Scientist: The target is a DUF3368 domain-containing protein from Phaeodactylibacter, with this sequence: MIIVSDTSVITNLKQIGYLEILEKLFKRVIVPQKVSEELLRIEGRDQLFEENSWLEVRETLNKPLYEKLLKRVDPGEAESIALALENKADLLLIDERKGRKVAEEYGLTITGLVGILIDAKSKNYVNDIKPILDKLIYDIGFRISPKLYQKVLIMVNE

The starting design is a 66-residue minibinder: MSDAERRVRRAASDARRAARRAGTLTPELDAYIGLAAKDLSELSPDDFEELLPDFKFVLAMIAAGN

Predicted starting complex, target first:
Amino acid sequence: MIIVSDTSVITNLKQIGYLEILEKLFKRVIVPQKVSEELLRIEGRDQLFEENSWLEVRETLNKPLYEKLLKRVDPGEAESIALALENKADLLLIDERKGRKVAEEYGLTITGLVGILIDAKSKNYVNDIKPILDKLIYDIGFRISPKLYQKVLIMVNE
Amino acid sequence: MSDAERRVRRAASDARRAARRAGTLTPELDAYIGLAAKDLSELSPDDFEELLPDFKFVLAMIAAGN
């Protein structure tokens, strides 16, 4: 199973202390070089990747596609999409609306923090997603409409 | 039928087909797919676009028995 992640999924989970959910679900996650550069500006370079050896940094070999994608999305998203295509990834982790739309146009299977939390609960890696989702909303500023929030909790019987 | 309703029906149909193929389609899962699809079809266009990929992903994982 080949998984690629954009920046915001990793940073949001790290900041609320739940980054290990990605390792439990996916075992190994490809991090684009552009995403690793963004993460290192936010986190201490050596500590993030030293503590999380399951994060594998790769650089896209398809520079023409990367440059084309840059016209629509930021560098992390552009490389995430390019790497997902060139590695035939089973899943791209991405939450930014424009990036998700472009990824789907290229036929990629995507999810984000909501799907990750639902999957983690279904596998009993977490007991309830509500406390985690509340931390994302209130501590990080993760945007979710009140109606979507309620529907997600109903879907997981909370 | 709206485009959102059409896309939700397709996602639900694909999930049921995948679960049936894997031998994991229980009456409980079938009911869950129907309820989740109804909930999605009631969302605003923006919320629908946000959740639909996550819905498809979660259903695919459940159907595979993971």

Where does it sit on the target?

Colleague: Binder helix 3 lies across the target's I110 to G112 loop and the helical residues G115, I118 and D119, with target R97 and R100 offering positive charge nearby. Binder helix 2 and the following loop meet a helical patch formed by target L148, K151 and M155. All the structures and effects we discuss are model predictions, untested by experiment.

Scientist: Taking the starting design as the parent, what does V58I in helix 3 do?

Colleague: Predicted binding is essentially unchanged. Valine rests against target G115 and I118, while the longer isoleucine touches I118 and D119. The extra carbon shifts the contact without an evident benefit, so the parent keeps valine.

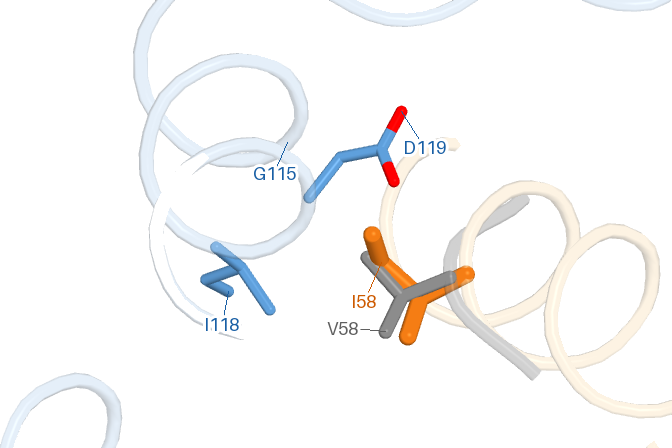
V58I beside target G115, I118 and D119, with the old side chain in gray, the new one in orange and target residues in blue. In every panel, a dashed line is a polar contact in that particular model; the text counts only contacts that most of the models share.

Scientist: What about A36L, in helix 2?

Colleague: The modelled interface is about as good as before. Alanine only grazes target M155, whereas leucine packs against it, and binder L51 gains contact with target V114. Added contact does not always bring an advantage, and the mutation is not kept.

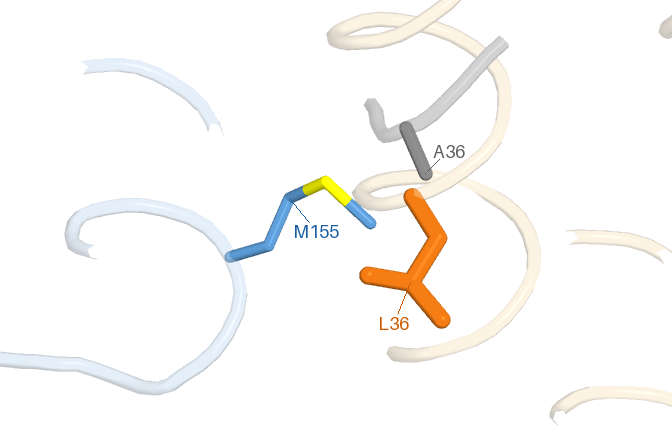
A36L next to target M155.

Scientist: And L43A, in the loop between helices 2 and 3?

Colleague: That is predicted to impair binding. Leucine lies against target L148 and K151, and alanine is probably too short to cover them. The model cannot place this variant reliably, so its new contacts are unknown. Leucine stays.

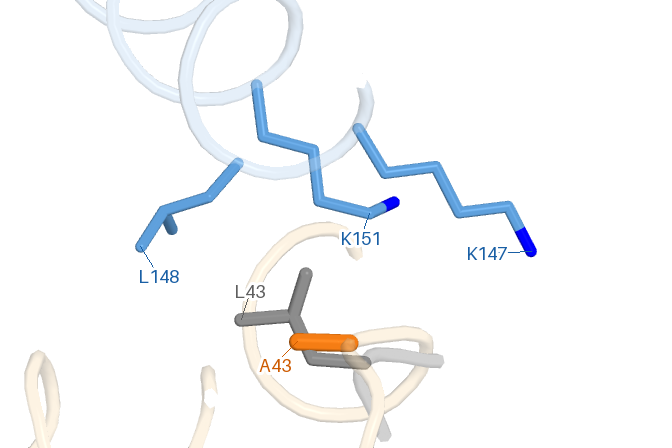
L43A with target K147, L148 and K151.

Scientist: How does F57I in helix 3 fare?

Colleague: By the model, it is less likely to bind. The parent's ring reaches target F26, L91, T111 and D119. No dependable arrangement emerges for the variant, so I can only infer that a shorter, branched side chain fails to span that surface. The parent keeps F57.

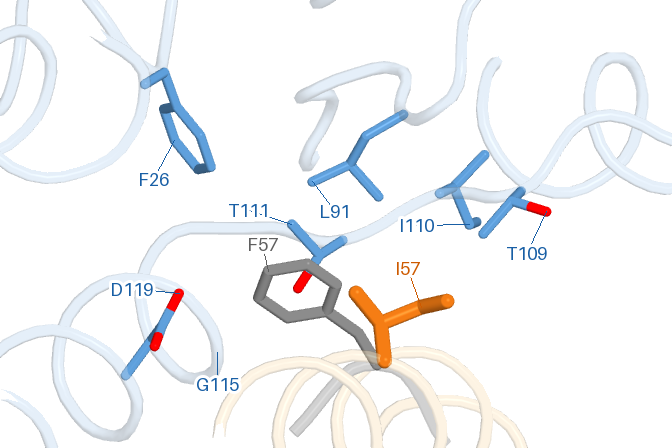
F57I among target residues including F26, L91, T111 and D119.

Scientist: What happens with D39I, in helix 2?

Colleague: The modelled interface improves greatly. Aspartate touches target K151 and forms a salt bridge with it. Isoleucine gives up the charge pairing but still lies against K151, and also reaches target I154 and M155. Those side chains and the lysine's carbon stem offer a greasy surface, which plausibly suits a hydrophobic partner better. Elsewhere, binder D54 gains packing with target T111 and a hydrogen bond to the G115 backbone, and binder F57 also meets G115. This variant becomes the parent.

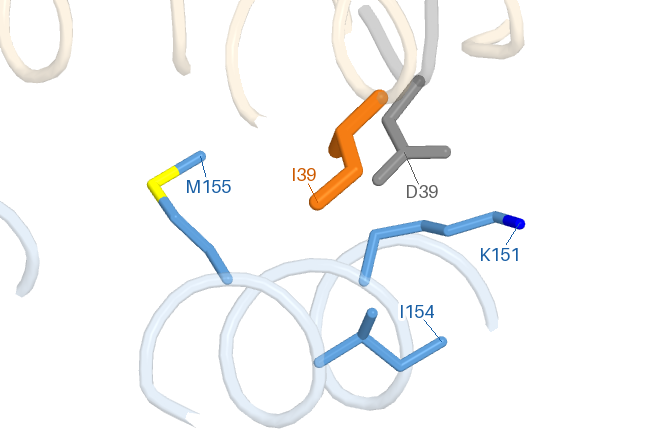
D39I alongside target K151, I154 and M155.

Scientist: What does M61I, near the end of helix 3, do to that parent?

Colleague: It is predicted to diminish binding sharply. Either side chain touches target D119, but binder D54 loses its packing with target T111, and binder V58 loses target G115. Isoleucine branches close to the backbone and may disturb how the helix sits, where flexible methionine can adapt. M61 is retained.

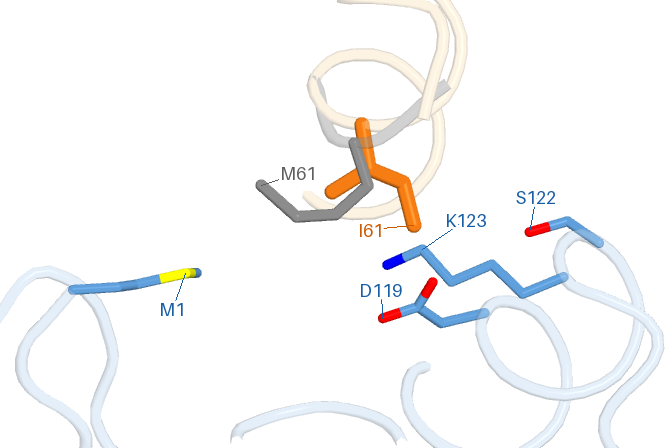
M61I with target M1, D119, S122 and K123.

Scientist: And E50Q, in helix 3?

Colleague: This mutation is predicted to boost binding, and it joins D39I in the parent. Like glutamate, glutamine touches target L148 and hydrogen bonds through its own backbone to target R100. It adds a hydrogen bond to the backbone of target R143, as its amide can be a donor. That bond or the removal of negative charge could explain the gain, which comes even though binder D54 now lies near the similarly charged target D95.

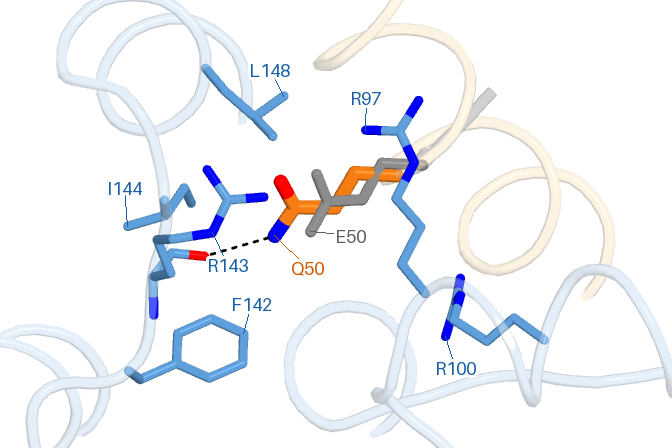
E50Q near target R100, R143 and L148.

Scientist: What if that glutamine becomes methionine, Q50M?

Colleague: Predicted binding holds level. The bond to target R143 goes, the R100 and L148 contacts remain, and methionine reaches target F142. Binder M61 also picks up target M1. Either nonpolar packing compensates for the lost bond, or being uncharged is what matters here. The parent keeps Q50.

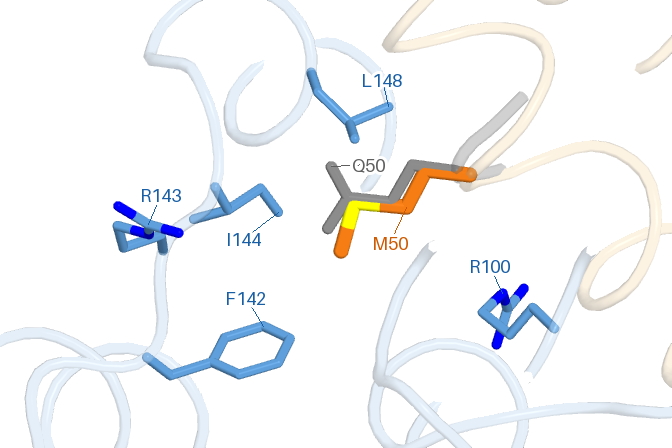
Q50M near target R100, F142, R143 and L148.

Scientist: How about D47H, early in helix 3?

Colleague: The modelled interface deteriorates badly. Histidine preserves aspartate's hydrogen bond to target S145 and its contact with L148. Binder L51 and I62 gain contact with target V152 and S122 respectively, while binder Q50 loses its bond to target R143. These changes do not readily explain so large a drop. Aspartate's charge or small size may matter, and it stays.

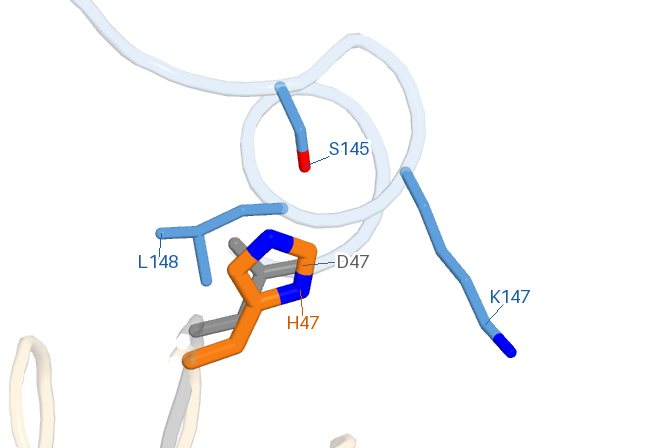
D47H beside target S145, K147 and L148.

Scientist: What does Q50F give?

Colleague: It is about as likely to bind as the parent, by the model. The ring lies against target R97, R100, F142 and L148, and the backbone bond to R100 persists. However, the bond to target R143 disappears, and binder D46 exchanges its salt bridge with target R97 for a backbone hydrogen bond. Gains and losses may cancel, and glutamine remains.

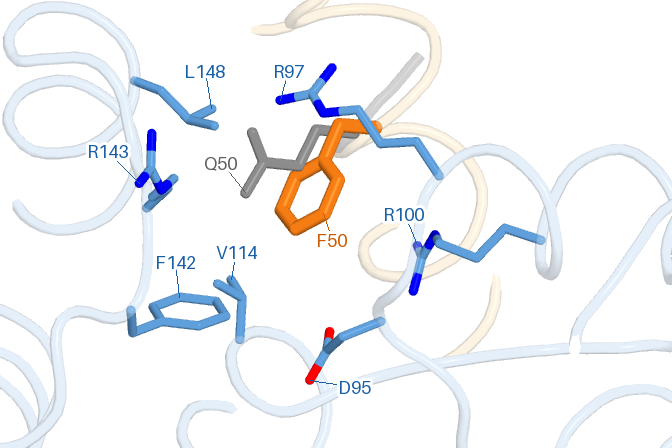
Q50F among target residues including R97, R100, F142 and L148.

Scientist: And the charge reversal R21E, in helix 1?

Colleague: It makes no appreciable difference to predicted binding. Neither residue has a lasting contact with the target, which probably explains why either charge is tolerated. The parent is unchanged.

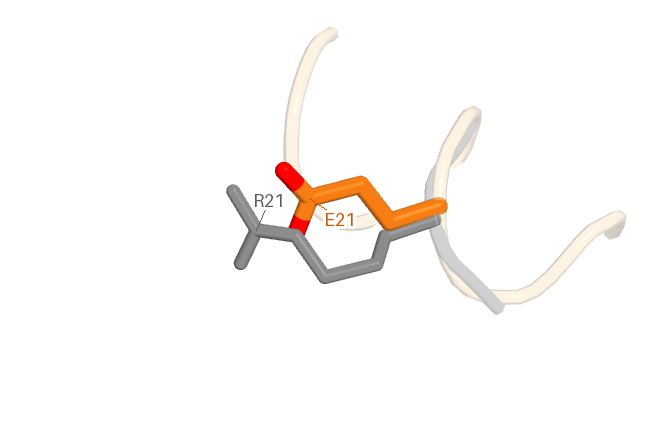
R21E, with no target residue near enough to be drawn.

Scientist: What is the result of F57Y?

Colleague: The modelled interface neither improves nor deteriorates. Tyrosine keeps phenylalanine's contacts with target F26, L91, T111, G115 and D119, and adds a hydrogen bond to D119. That bond may only repay the cost of taking the hydroxyl out of water. Together with F57I, this suggests the aromatic ring is the useful feature. Phenylalanine stays.

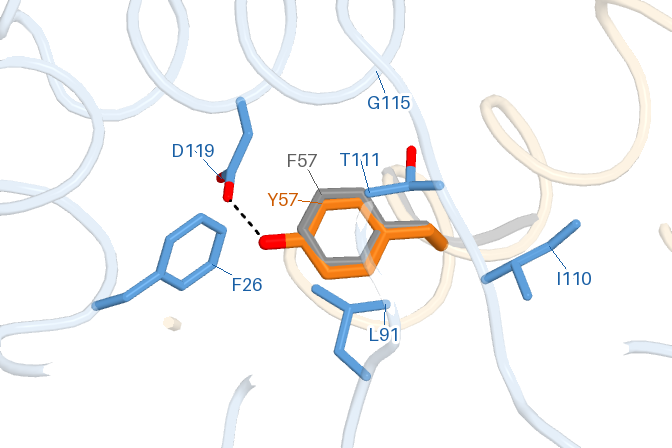
F57Y with target F26, L91, T111, G115 and D119.

Scientist: What about V58A?

Colleague: Predicted binding is much the same. Alanine keeps target I118 but no longer reaches G115. Binder D54 loses its hydrogen bond to target T111 while settling against G112 and V114, and binder I62 meets target S122. The helix seems able to accommodate modest size changes at this position. V58 remains in the parent.

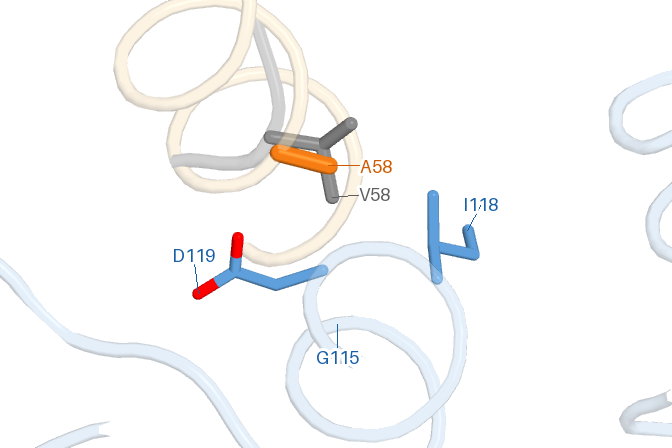
V58A beside target G115, I118 and D119.

Scientist: How does F55V in helix 3 compare?

Colleague: By the model, this variant is more likely to bind, and it becomes the parent. Phenylalanine and valine both touch target M155, so the contacts do not explain the gain. A smaller hydrophobic side chain may simply fit with less crowding.

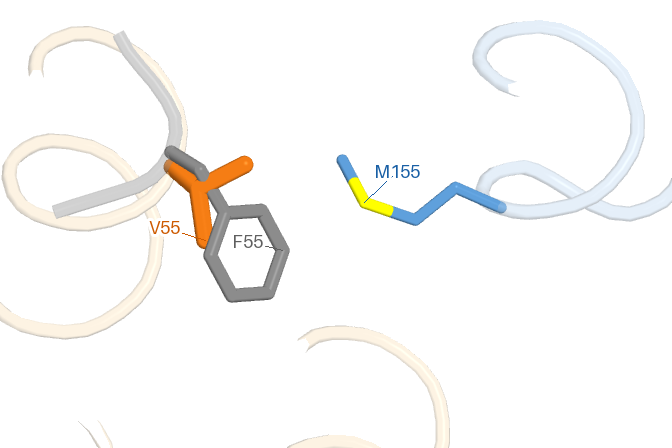
F55V next to target M155.

Scientist: And at the neighbouring position, D54T?

Colleague: That is predicted to impair binding severely. Aspartate forms a salt bridge with target R100, hydrogen bonds to T111 and to the backbones of G112 and G115, and rests against T111 and G115. Threonine retains only the T111 hydrogen bond and the G115 packing. Binder Q50 also loses its bond to target R143, and binder F57 loses target F26 and G115. The carboxylate appears to hold this whole stretch of helix in place, and D54 is kept.

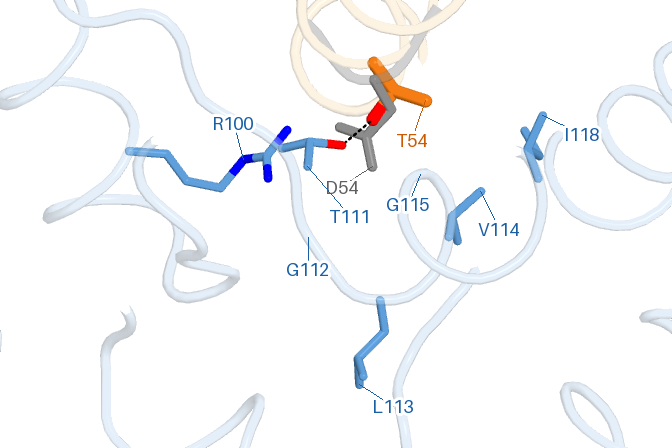
D54T among target residues including R100, T111, G112 and G115.

Scientist: What does E28D in helix 2 do?

Colleague: It leaves predicted binding about where it is. Neither acid engages the target consistently. Binder D54 loses its hydrogen bond to target T111 without an evident cost. The mutation is not carried forward.

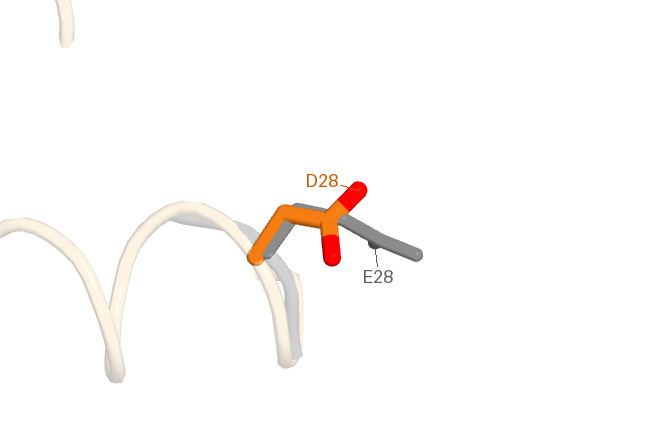
E28D, with no target residue within drawing range.

Scientist: And D30E, in the same helix?

Colleague: The model finds it comparable to the parent, which keeps D30. Neither side chain makes a persistent target contact. Binder D54 again loses its hydrogen bond to target T111, suggesting that this particular bond is dispensable.

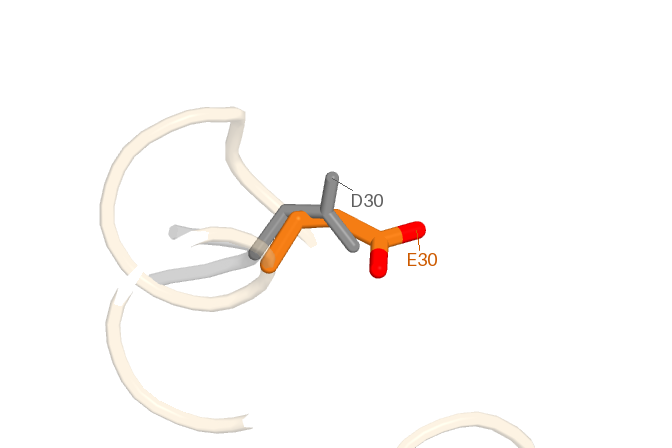
D30E, with no target residue close enough to show.

Scientist: What happens with L43E in the loop?

Colleague: The modelled interface deteriorates. Leucine's packing against target L148 and K151 gives way to a glancing approach to K147 and K151, although binder Y32 gains a hydrogen bond to the backbone of target M155. Glutamate forms no salt bridge with either lysine. As with L43A, lost hydrophobic coverage is the likely cause, and leucine stays.

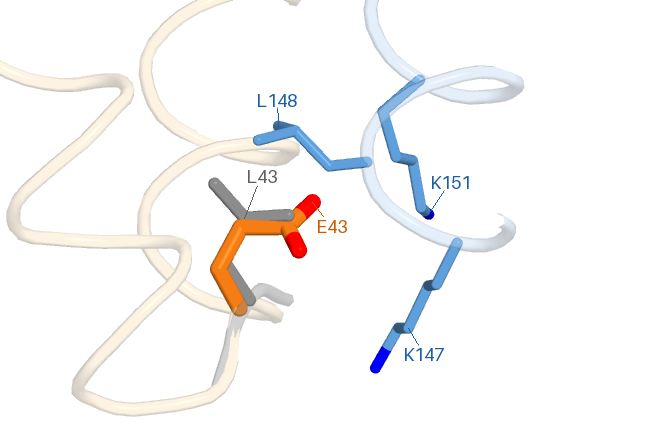
L43E with target K147, L148 and K151.

Scientist: How does D54Y fare?

Colleague: It is far less likely to bind, by the model. Tyrosine hydrogen bonds to target D95 and lies against T111, G112, V114 and G115, but forfeits aspartate's R100 salt bridge and its hydrogen bonds to T111, G112 and G115. Binder Q50 and F57 suffer the same losses as with D54T. Both mutations remove the like-charge pairing with target D95, yet that apparently cannot compensate for losing a compact carboxylate. The parent stands.

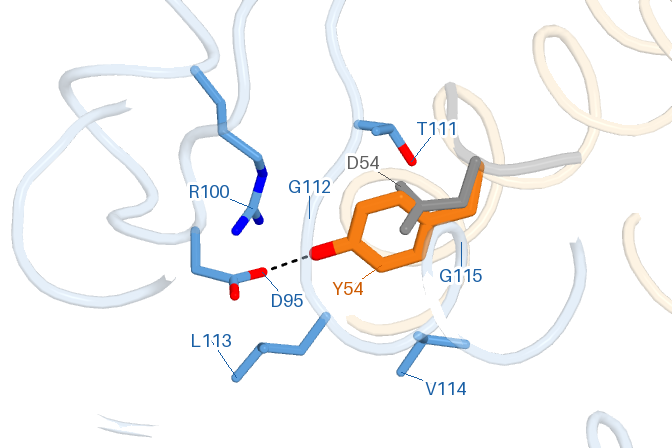
D54Y among target residues including D95, R100, T111, G112 and G115.

Scientist: Which design comes out best overall?

Colleague: D39I/E50Q/F55V, which is predicted to bind far better than the starting design and has a confidently modelled interface. Its sequence is: MSDAERRVRRAASDARRAARRAGTLTPELDAYIGLAAKILSELSPDDFEQLLPDVKFVLAMIAAGN

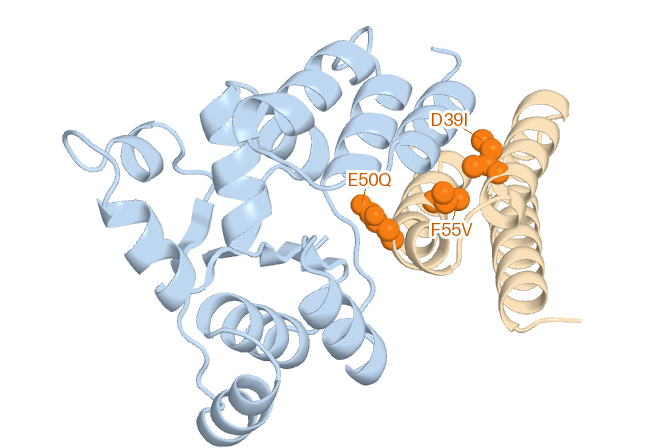
The whole final complex, with the target in pale blue, the binder in pale orange and the D39I/E50Q/F55V side chains as orange spheres.

Scientist: So what does this target want from a binder?

Colleague: Along binder helix 3, the predictions favor aspartate at 54, pairing with target R100 and accepting hydrogen bonds from the G112 and G115 backbone. They also favor an aromatic ring at 57 against target F26 and L91, methionine at 61 beside target D119, and aspartate at 47 by target S145. Binder position 50 seems to prefer an uncharged residue, with glutamine, methionine and phenylalanine performing alike.

Against the target's L148, K151 and M155 patch, they favor aliphatic side chains: isoleucine at binder position 39, leucine at 43 and valine at 55. Binder positions 36 and 58 tolerate the nonpolar swaps considered, and the mutations at 21, 28 and 30, away from the interface, matter little.

By the model, the binder should avoid threonine or tyrosine at 54, histidine at 47, isoleucine at 57 or 61, and alanine at 43. Acids at 39 and 43 are also disfavored: despite the nearby lysines, that part of the target appears to want hydrophobic cover more than an opposite charge.